The site considered here, on a CDGSH iron-sulfur domain-containing protein from Flavobacteriaceae, poses a problem of mixed chemistry. It consists of loops and short stretches of strand, where charged side chains lie among exposed backbone and a few hydrophobic groups. A binder has to cover this surface while replacing the water that its polar groups lose.

Target sequence: MSKTKLTINSNGSVKVEGDFEIVDAQGNAYGLQGRTVLGICRCGLSNNKPFCDGAHRNHFEHDAKAFDLPPMKAR

Starting design, an 88-residue minibinder: SNMTREEMFERIFELTSELLEEFGKSAKKKKEIADEIIKLARIVFADEPLENNDAYLYAYELENAKSYEEAKEKYNALVALAEKKRNQ

Modelled complex:
């Protein structure tokens, strides 16, 4: 598990797996207790922000299909 | 609901078995079962945020497993997690 993978779930969380840290805005790390897989809230409804608890179910709709970002504009 | 703590764990185990048995069948029914598991897990794991996150991911991934082997793996993980919490 060397590369960190983020999976954007339709109507749901961001799944993060691999070798990663999660830090607050001051750079302090959240204690992950050895976890290499976590779900991050996208809906704002979790009681355990930033971690998902499933509160989004039936209250958050997004059909997450990957697409290519437009090319950066030349200057 | 007005369920006792013990009744909630018993329901989680029942629903988790039902979700595994629904593999390859109705996506609508799988979602309904997973929704209820996740609701109960939010209650019984309210004091353990990272374990609540684990339970959510296991239930979601059991619902959306692409093979029975994956489904069984997530089933086993969810049952083990819930059993550990029940015994606390």

All structures and binding outcomes are computer predictions, not measurements. The binder meets the target mainly through helices 2 and 3. Each design is compared with the parent, the best sequence up to that point.

## Design 1

Ile38Val in helix 2 and Tyr60Phe in helix 3 together leave predicted affinity about level. Valine, one carbon smaller, still lies against target Gly54 and Arg57, and phenylalanine keeps the contact with target Asn9. Binder Tyr56 adds a hydrogen bond to target Ser13. The lost methyl and hydroxyl groups seem dispensable, and the parent stays.

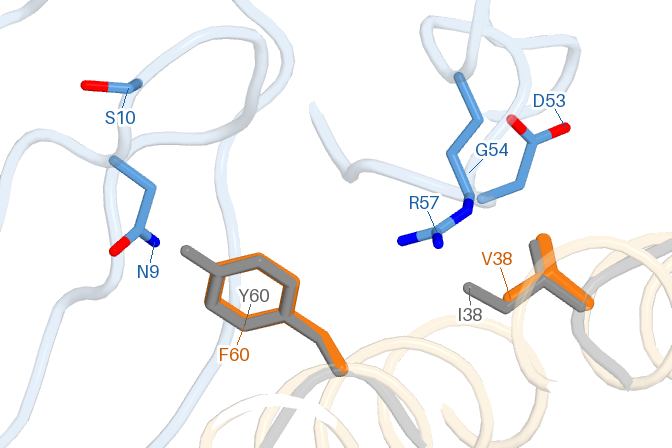
Ile38Val and Tyr60Phe near target Asn9, Gly54 and Arg57, with old side chains gray, new ones orange and target residues blue. Here and below, any dashes link polar atoms that lie close in one sampled model; the description keeps to bonds found in a majority of the models.

## Design 2

With Asp35Gly in helix 2, predicted binding hardly changes. The aspartate forms a salt bridge with target Arg57 and a hydrogen bond with target Asn58, whereas glycine only grazes Arg57. Binder Lys31 trades its bond to Asn58 for a backbone hydrogen bond to Arg57, which may partly compensate. The edit is not kept.

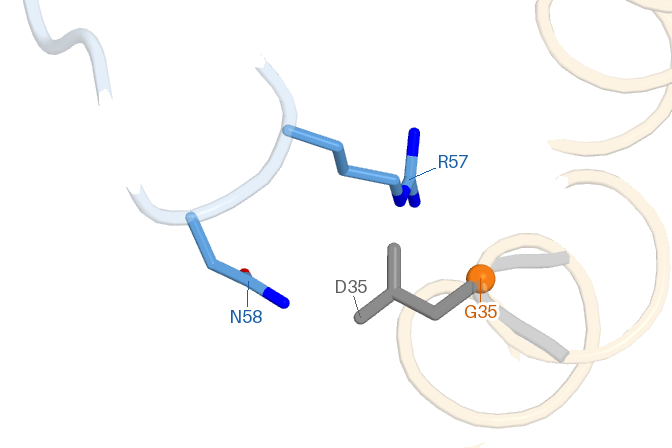
Asp35Gly beside target Arg57 and Asn58.

## Design 3

Lys39Glu reverses a charge in helix 2 and has no appreciable effect on predicted affinity. Neither side chain makes a lasting contact with the target, which probably explains the tolerance. The parent is unchanged.

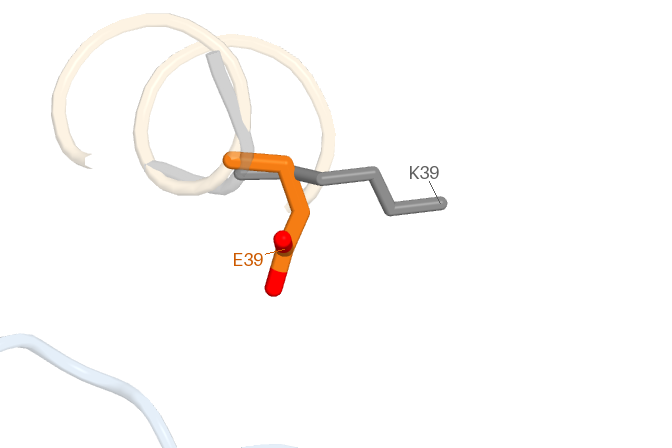
Lys39Glu, with no target residue near enough to draw.

## Design 4

The helix 3 pair Pro49Asn and Tyr56His is predicted to diminish binding. In the parent, the proline rests on target Asn48, while the tyrosine covers target Cys52, Asp53 and Gly54 and hydrogen-bonds to His56. The edits free a constrained backbone and introduce a smaller, more polar ring. No reliable complex emerges, so neither can be singled out, and both are dropped.

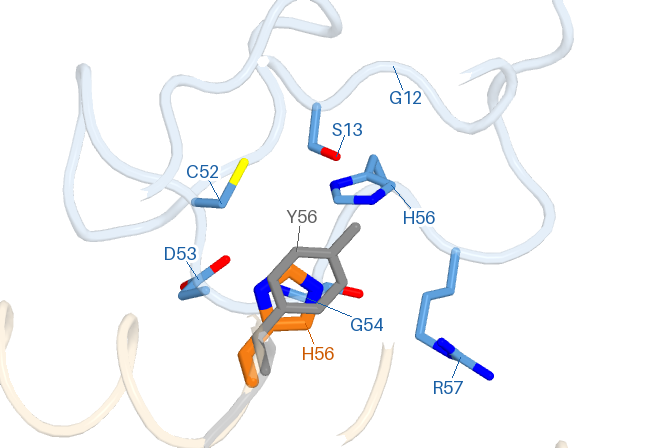
Tyr56His among target Cys52, Asp53, Gly54 and His56.

## Design 5

When Asn52Met and Tyr60Met enter helix 3, predicted affinity rises. Met52 lies against target Asp53, as the asparagine does. Met60 exchanges the ring's contact with target Asn9 for glancing contacts with Asn9, Ser13 and Arg57. Binder Tyr56 gains a hydrogen bond to Ser13, but that also appears in design 1 without benefit. The contacts offer no clear explanation, and the pair is carried forward as the new parent.

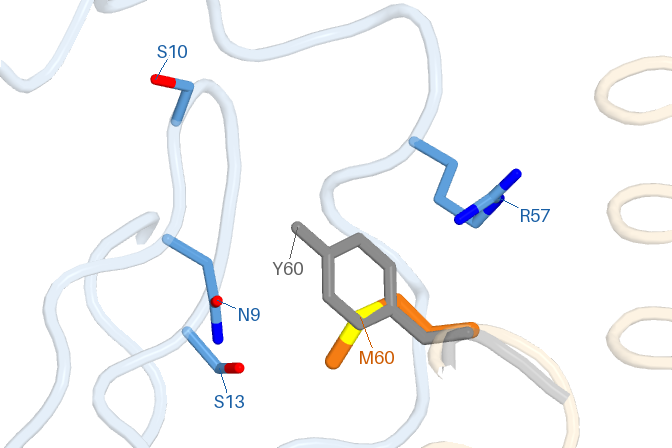
Tyr60Met near target Asn9, Ser13 and Arg57.

## Design 6

Arg42Ala in helix 2, combined with Asn53Ser in helix 3, sends predicted affinity sharply down. The parent's arginine forms a salt bridge with target Asp53 and touches Ala55, and its asparagine hydrogen-bonds to the backbone of target Gly39 and Cys52. Alanine has no charge, and serine may be too short to bridge those backbone groups. The binder has no dependable placement, and either loss could be responsible. The parent stands.

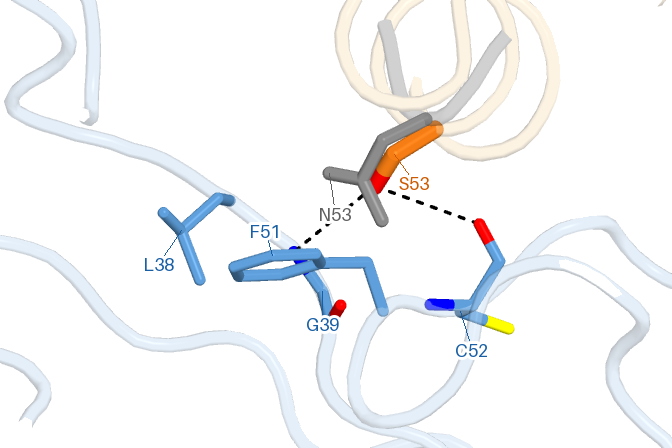
Asn53Ser beside target Leu38, Gly39, Phe51 and Cys52.

## Design 7

Glu51Ala in helix 3 is predicted to boost binding. The glutamate's salt bridge with target Arg35 gives way to a marginal contact from alanine. Binder Asp54 already pairs with that arginine, so a second acid may add little against the cost of shedding its water. Alanine also favors helical structure. This design becomes the parent.

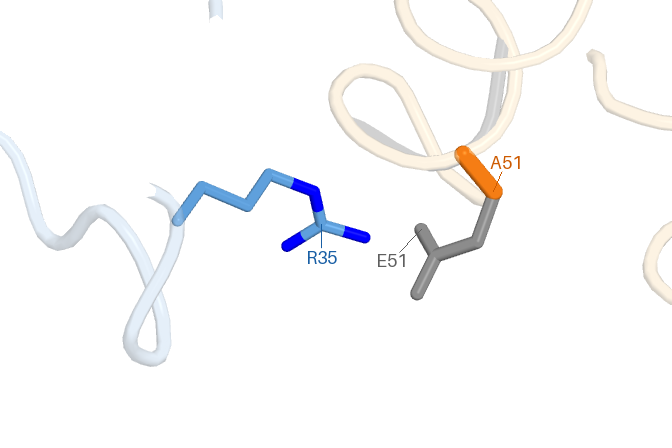
Glu51Ala beside target Arg35.

## Design 8

After Met52Phe and Tyr56Ser, both in helix 3, predicted affinity falls steeply. In the parent, Met52 touches target Asp53, and Tyr56 spans target Ser13, Cys52, Gly54 and His56. A rigid ring may fit poorly where methionine can flex, and serine offers a smaller, more polar surface than tyrosine. Without a trustworthy model of the complex, the two effects cannot be separated. Neither edit is retained.

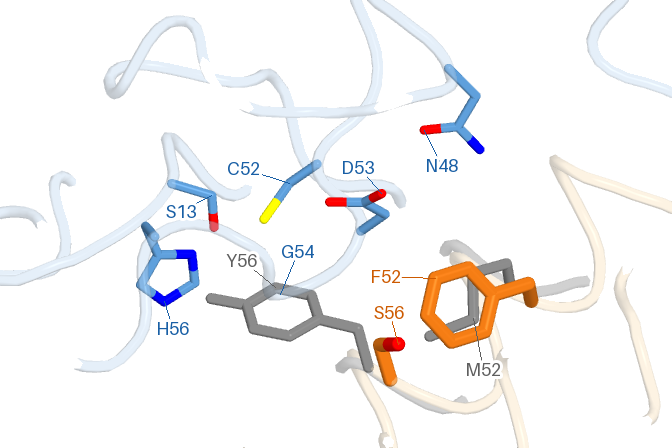
Tyr56Ser and Met52Phe near target Ser13, Asn48, Cys52, Asp53 and His56.

## Design 9

Met52Pro in helix 3 and Lys66Glu in a loop lower predicted affinity. Proline keeps the contact with target Asp53 and adds Asn48, while position 66 stays clear of the target. Elsewhere, binder Asn53 and Tyr56 pick up target Phe51 and Asp53, respectively, but Pro49 leaves target Asn48, and Asn53 and Leu57 lose their close fit to target Gly39. Proline may distort the helix, although the charge reversal could also contribute. The parent remains.

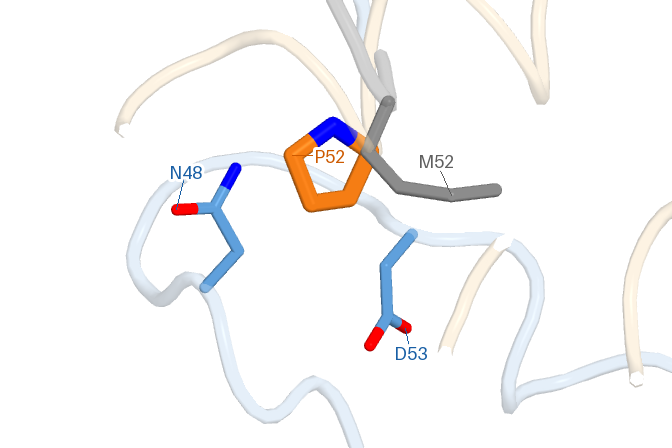
Met52Pro beside target Asn48 and Asp53.

## Design 10

Pro49Tyr and Tyr56Gln in helix 3 are predicted to diminish binding greatly. A bulky ring replaces the proline next to target Asn48, and a flexible amide replaces the ring lying over target Cys52, Gly54 and His56. The bound arrangement is too uncertain to assign new contacts. As in design 4, positions 49 and 56 change together, so the cause is unresolved. Both edits are discarded.

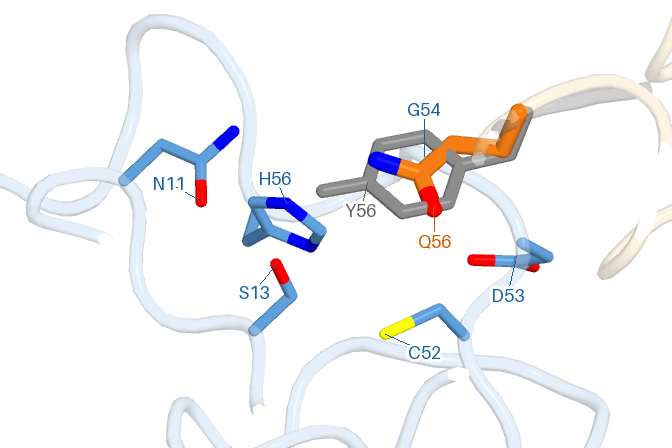
Tyr56Gln near target Ser13, Cys52, Gly54 and His56.

## Design 11

For Asp35Glu in helix 2 with Leu50Trp in helix 3, the predicted loss of affinity is large. The parent's leucine nestles among target Leu32, Gln33, Arg35 and Phe51, and its aspartate engages target Arg57 and Asn58. The variant cannot be placed with confidence. Since position 35 tolerates glycine, crowding by tryptophan is the likelier cause, though the longer acid is not tested alone. The parent is kept.

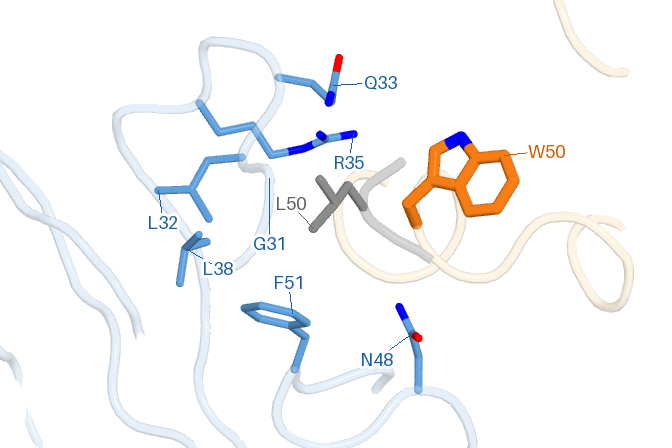
Leu50Trp among target Leu32, Gln33, Arg35 and Phe51.

## Design 12

Asp54Gln in helix 3 reduces predicted affinity. The salt bridge to target Arg35 becomes a neutral hydrogen bond with some side-chain contact, and binder Lys74 now sits near the similarly charged target Lys15. With Glu51 already gone, the edit removes the arginine's remaining acidic partner, a plausible reason for the decline. Asp54 stays.

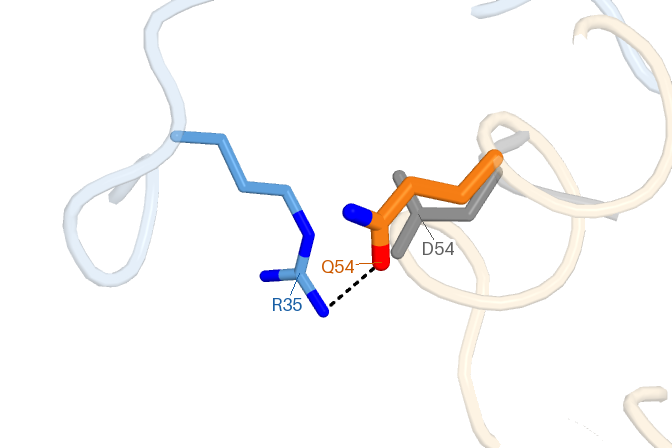
Asp54Gln beside target Arg35.

## Design 13

Glu61Asp shortens an acid in helix 3, and predicted affinity falls. The salt bridge with target Lys15 persists, but binder Leu57 loses contact with target Gly39. Reaching the lysine with a shorter side chain may shift the helix, and aspartate is also the poorer helix former. The parent keeps Glu61.

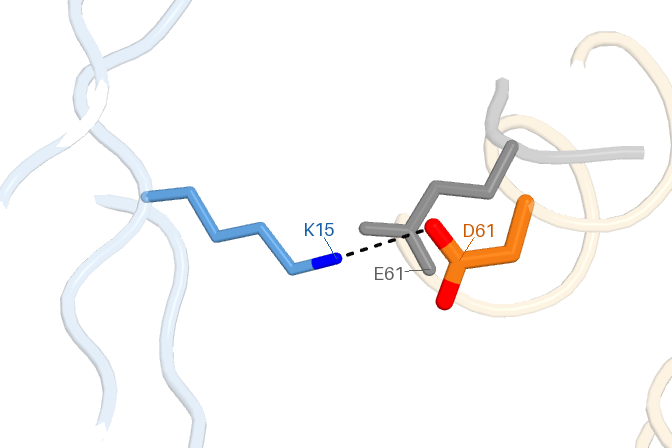
Glu61Asp beside target Lys15.

## Design 14

Asp54Asn in helix 3 is predicted to diminish binding. Asparagine hydrogen-bonds to target Arg35 in place of the salt bridge, and binder Lys74 again approaches target Lys15. Because the amide nearly matches aspartate in size, this result and design 12 together point to charge as the property that matters. The edit is set aside.

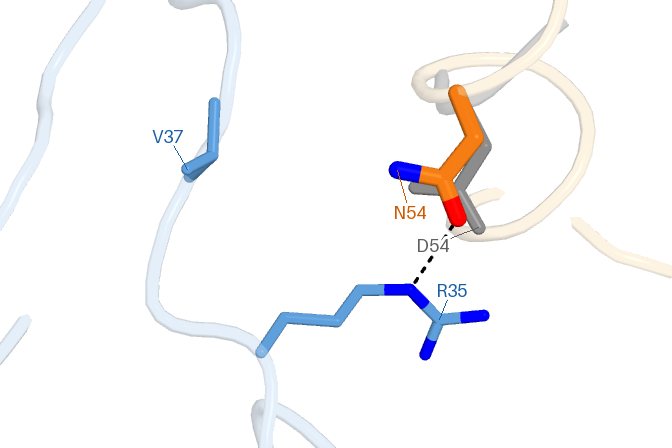
Asp54Asn near target Arg35 and Val37.

## Design 15

Combining Glu21Ala in helix 1 with Glu61Asp in helix 3 gives lower predicted affinity. Position 21 has no stable target contact in either form, and Asp61 still pairs with target Lys15. Glu61Asp is unfavorable alone, so it probably accounts for this result too. The parent is unchanged.

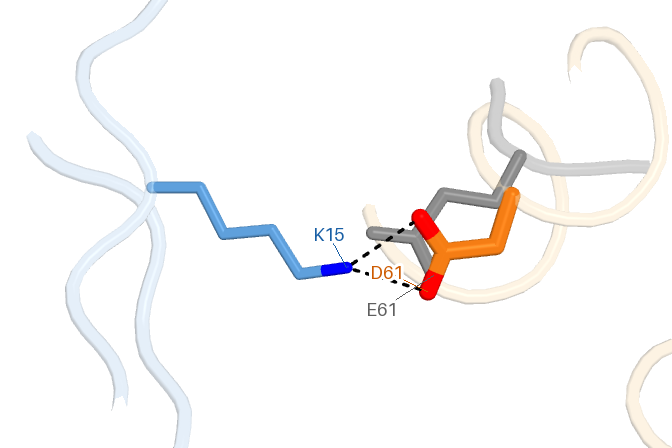
Glu61Asp next to target Lys15.

## Design 16

Predicted affinity with Met60Asp, in helix 3, rises. Methionine leans on target Asn9, whereas aspartate forms a salt bridge with target Arg57. An acid appears to suit these polar, positively charged surroundings better than a nonpolar chain, even though binder Asp35 and Glu63 also pair with that arginine. The design is the new parent.

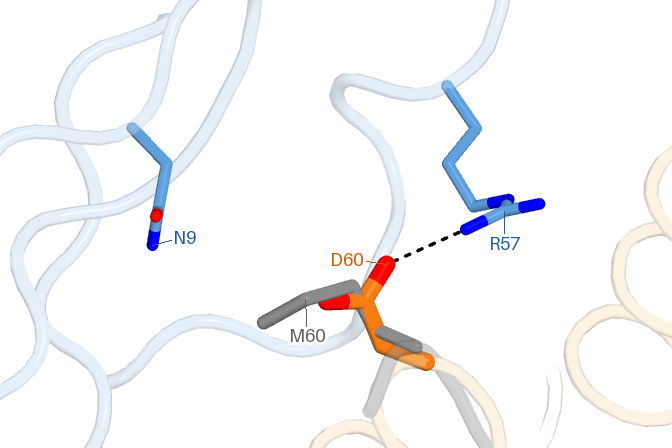
Met60Asp near target Asn9 and Arg57.

## Design 17

Ile38Thr in helix 2 and Tyr56Ala in helix 3 are together predicted to boost binding. Threonine preserves the contacts with target Gly54 and Arg57. Alanine gives up the tyrosine's hydrogen bond to target Ser13 and its contact with His56, and only brushes Cys52, Asp53 and Gly54. Meanwhile, binder Arg42 gains a hydrogen bond to the backbone of target Asp53, binder Asn53 reaches target Leu38, and binder Leu57 reaches target Lys15.

Removing the ring may let the helices settle closer, but neither edit is isolated. The tyrosine is evidently dispensable in this setting, so the declines in designs 4, 8 and 10 may reflect the accompanying edits or the polar replacements at position 56. Both edits are kept.

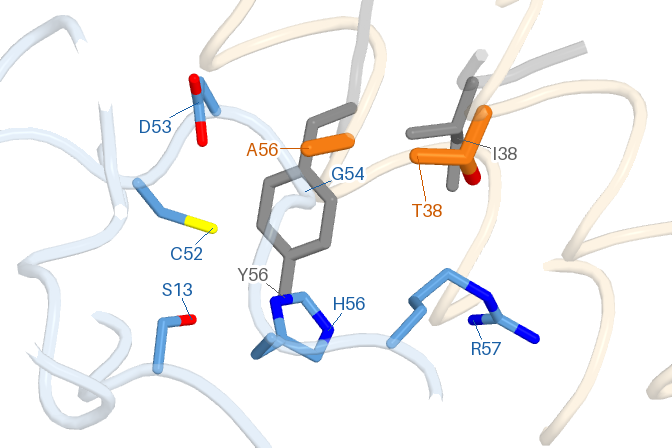
Tyr56Ala and Ile38Thr near target Ser13, Cys52, Asp53, Gly54, His56 and Arg57.

## The resulting binder

Design 17 is the best overall, with a confidently modelled interface and predicted binding far above that of the start. It carries Ile38Thr, Glu51Ala, Asn52Met, Tyr56Ala and, by way of methionine, Tyr60Asp.

Final sequence: SNMTREEMFERIFELTSELLEEFGKSAKKKKEIADEITKLARIVFADEPLAMNDAALYADELENAKSYEEAKEKYNALVALAEKKRNQ

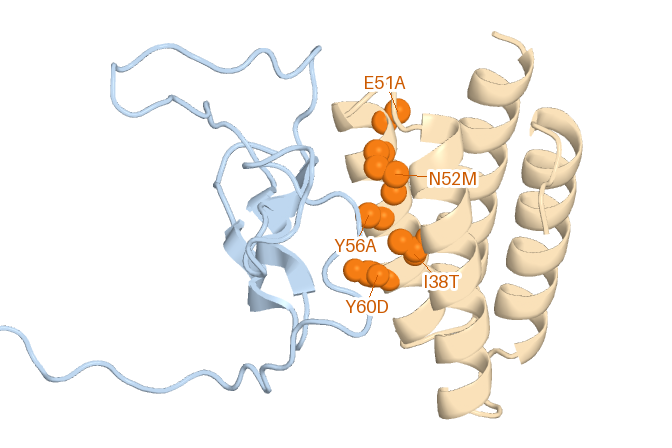
The final complex, with the target pale blue, the binder pale orange and side chains that differ from the start shown as orange spheres.

## What the target wants

The predictions favor well-placed acids opposite the target's basic residues. The clearest evidence supports aspartate at binder position 54 for target Arg35, the longer glutamate at 61 for target Lys15, and aspartate at 60 for target Arg57, where it also hydrogen-bonds to target His56 in the final model. Not every salt bridge helps: alanine is preferred to glutamate at 51, and Asp35 can give way to glycine with little change.

The rest of the interface is supported by contacts and paired edits. Binder Arg42 supplies a positive charge for target Asp53, and binder Asn53 supplies an amide for the backbone of target Gly39 and Cys52. Leucines at 50 and 57 cover the patches around target Phe51 and Leu38, respectively. The best design also has proline at 49, flexible methionine at 52, and compact side chains at 38 and 56.

The predictions argue against neutralizing position 54 or shortening 61. Less certainly, they disfavor trimming Arg42 and Asn53 together, new aromatic bulk at 49, 50 or 52, proline at 52, and histidine, serine or glutamine at 56.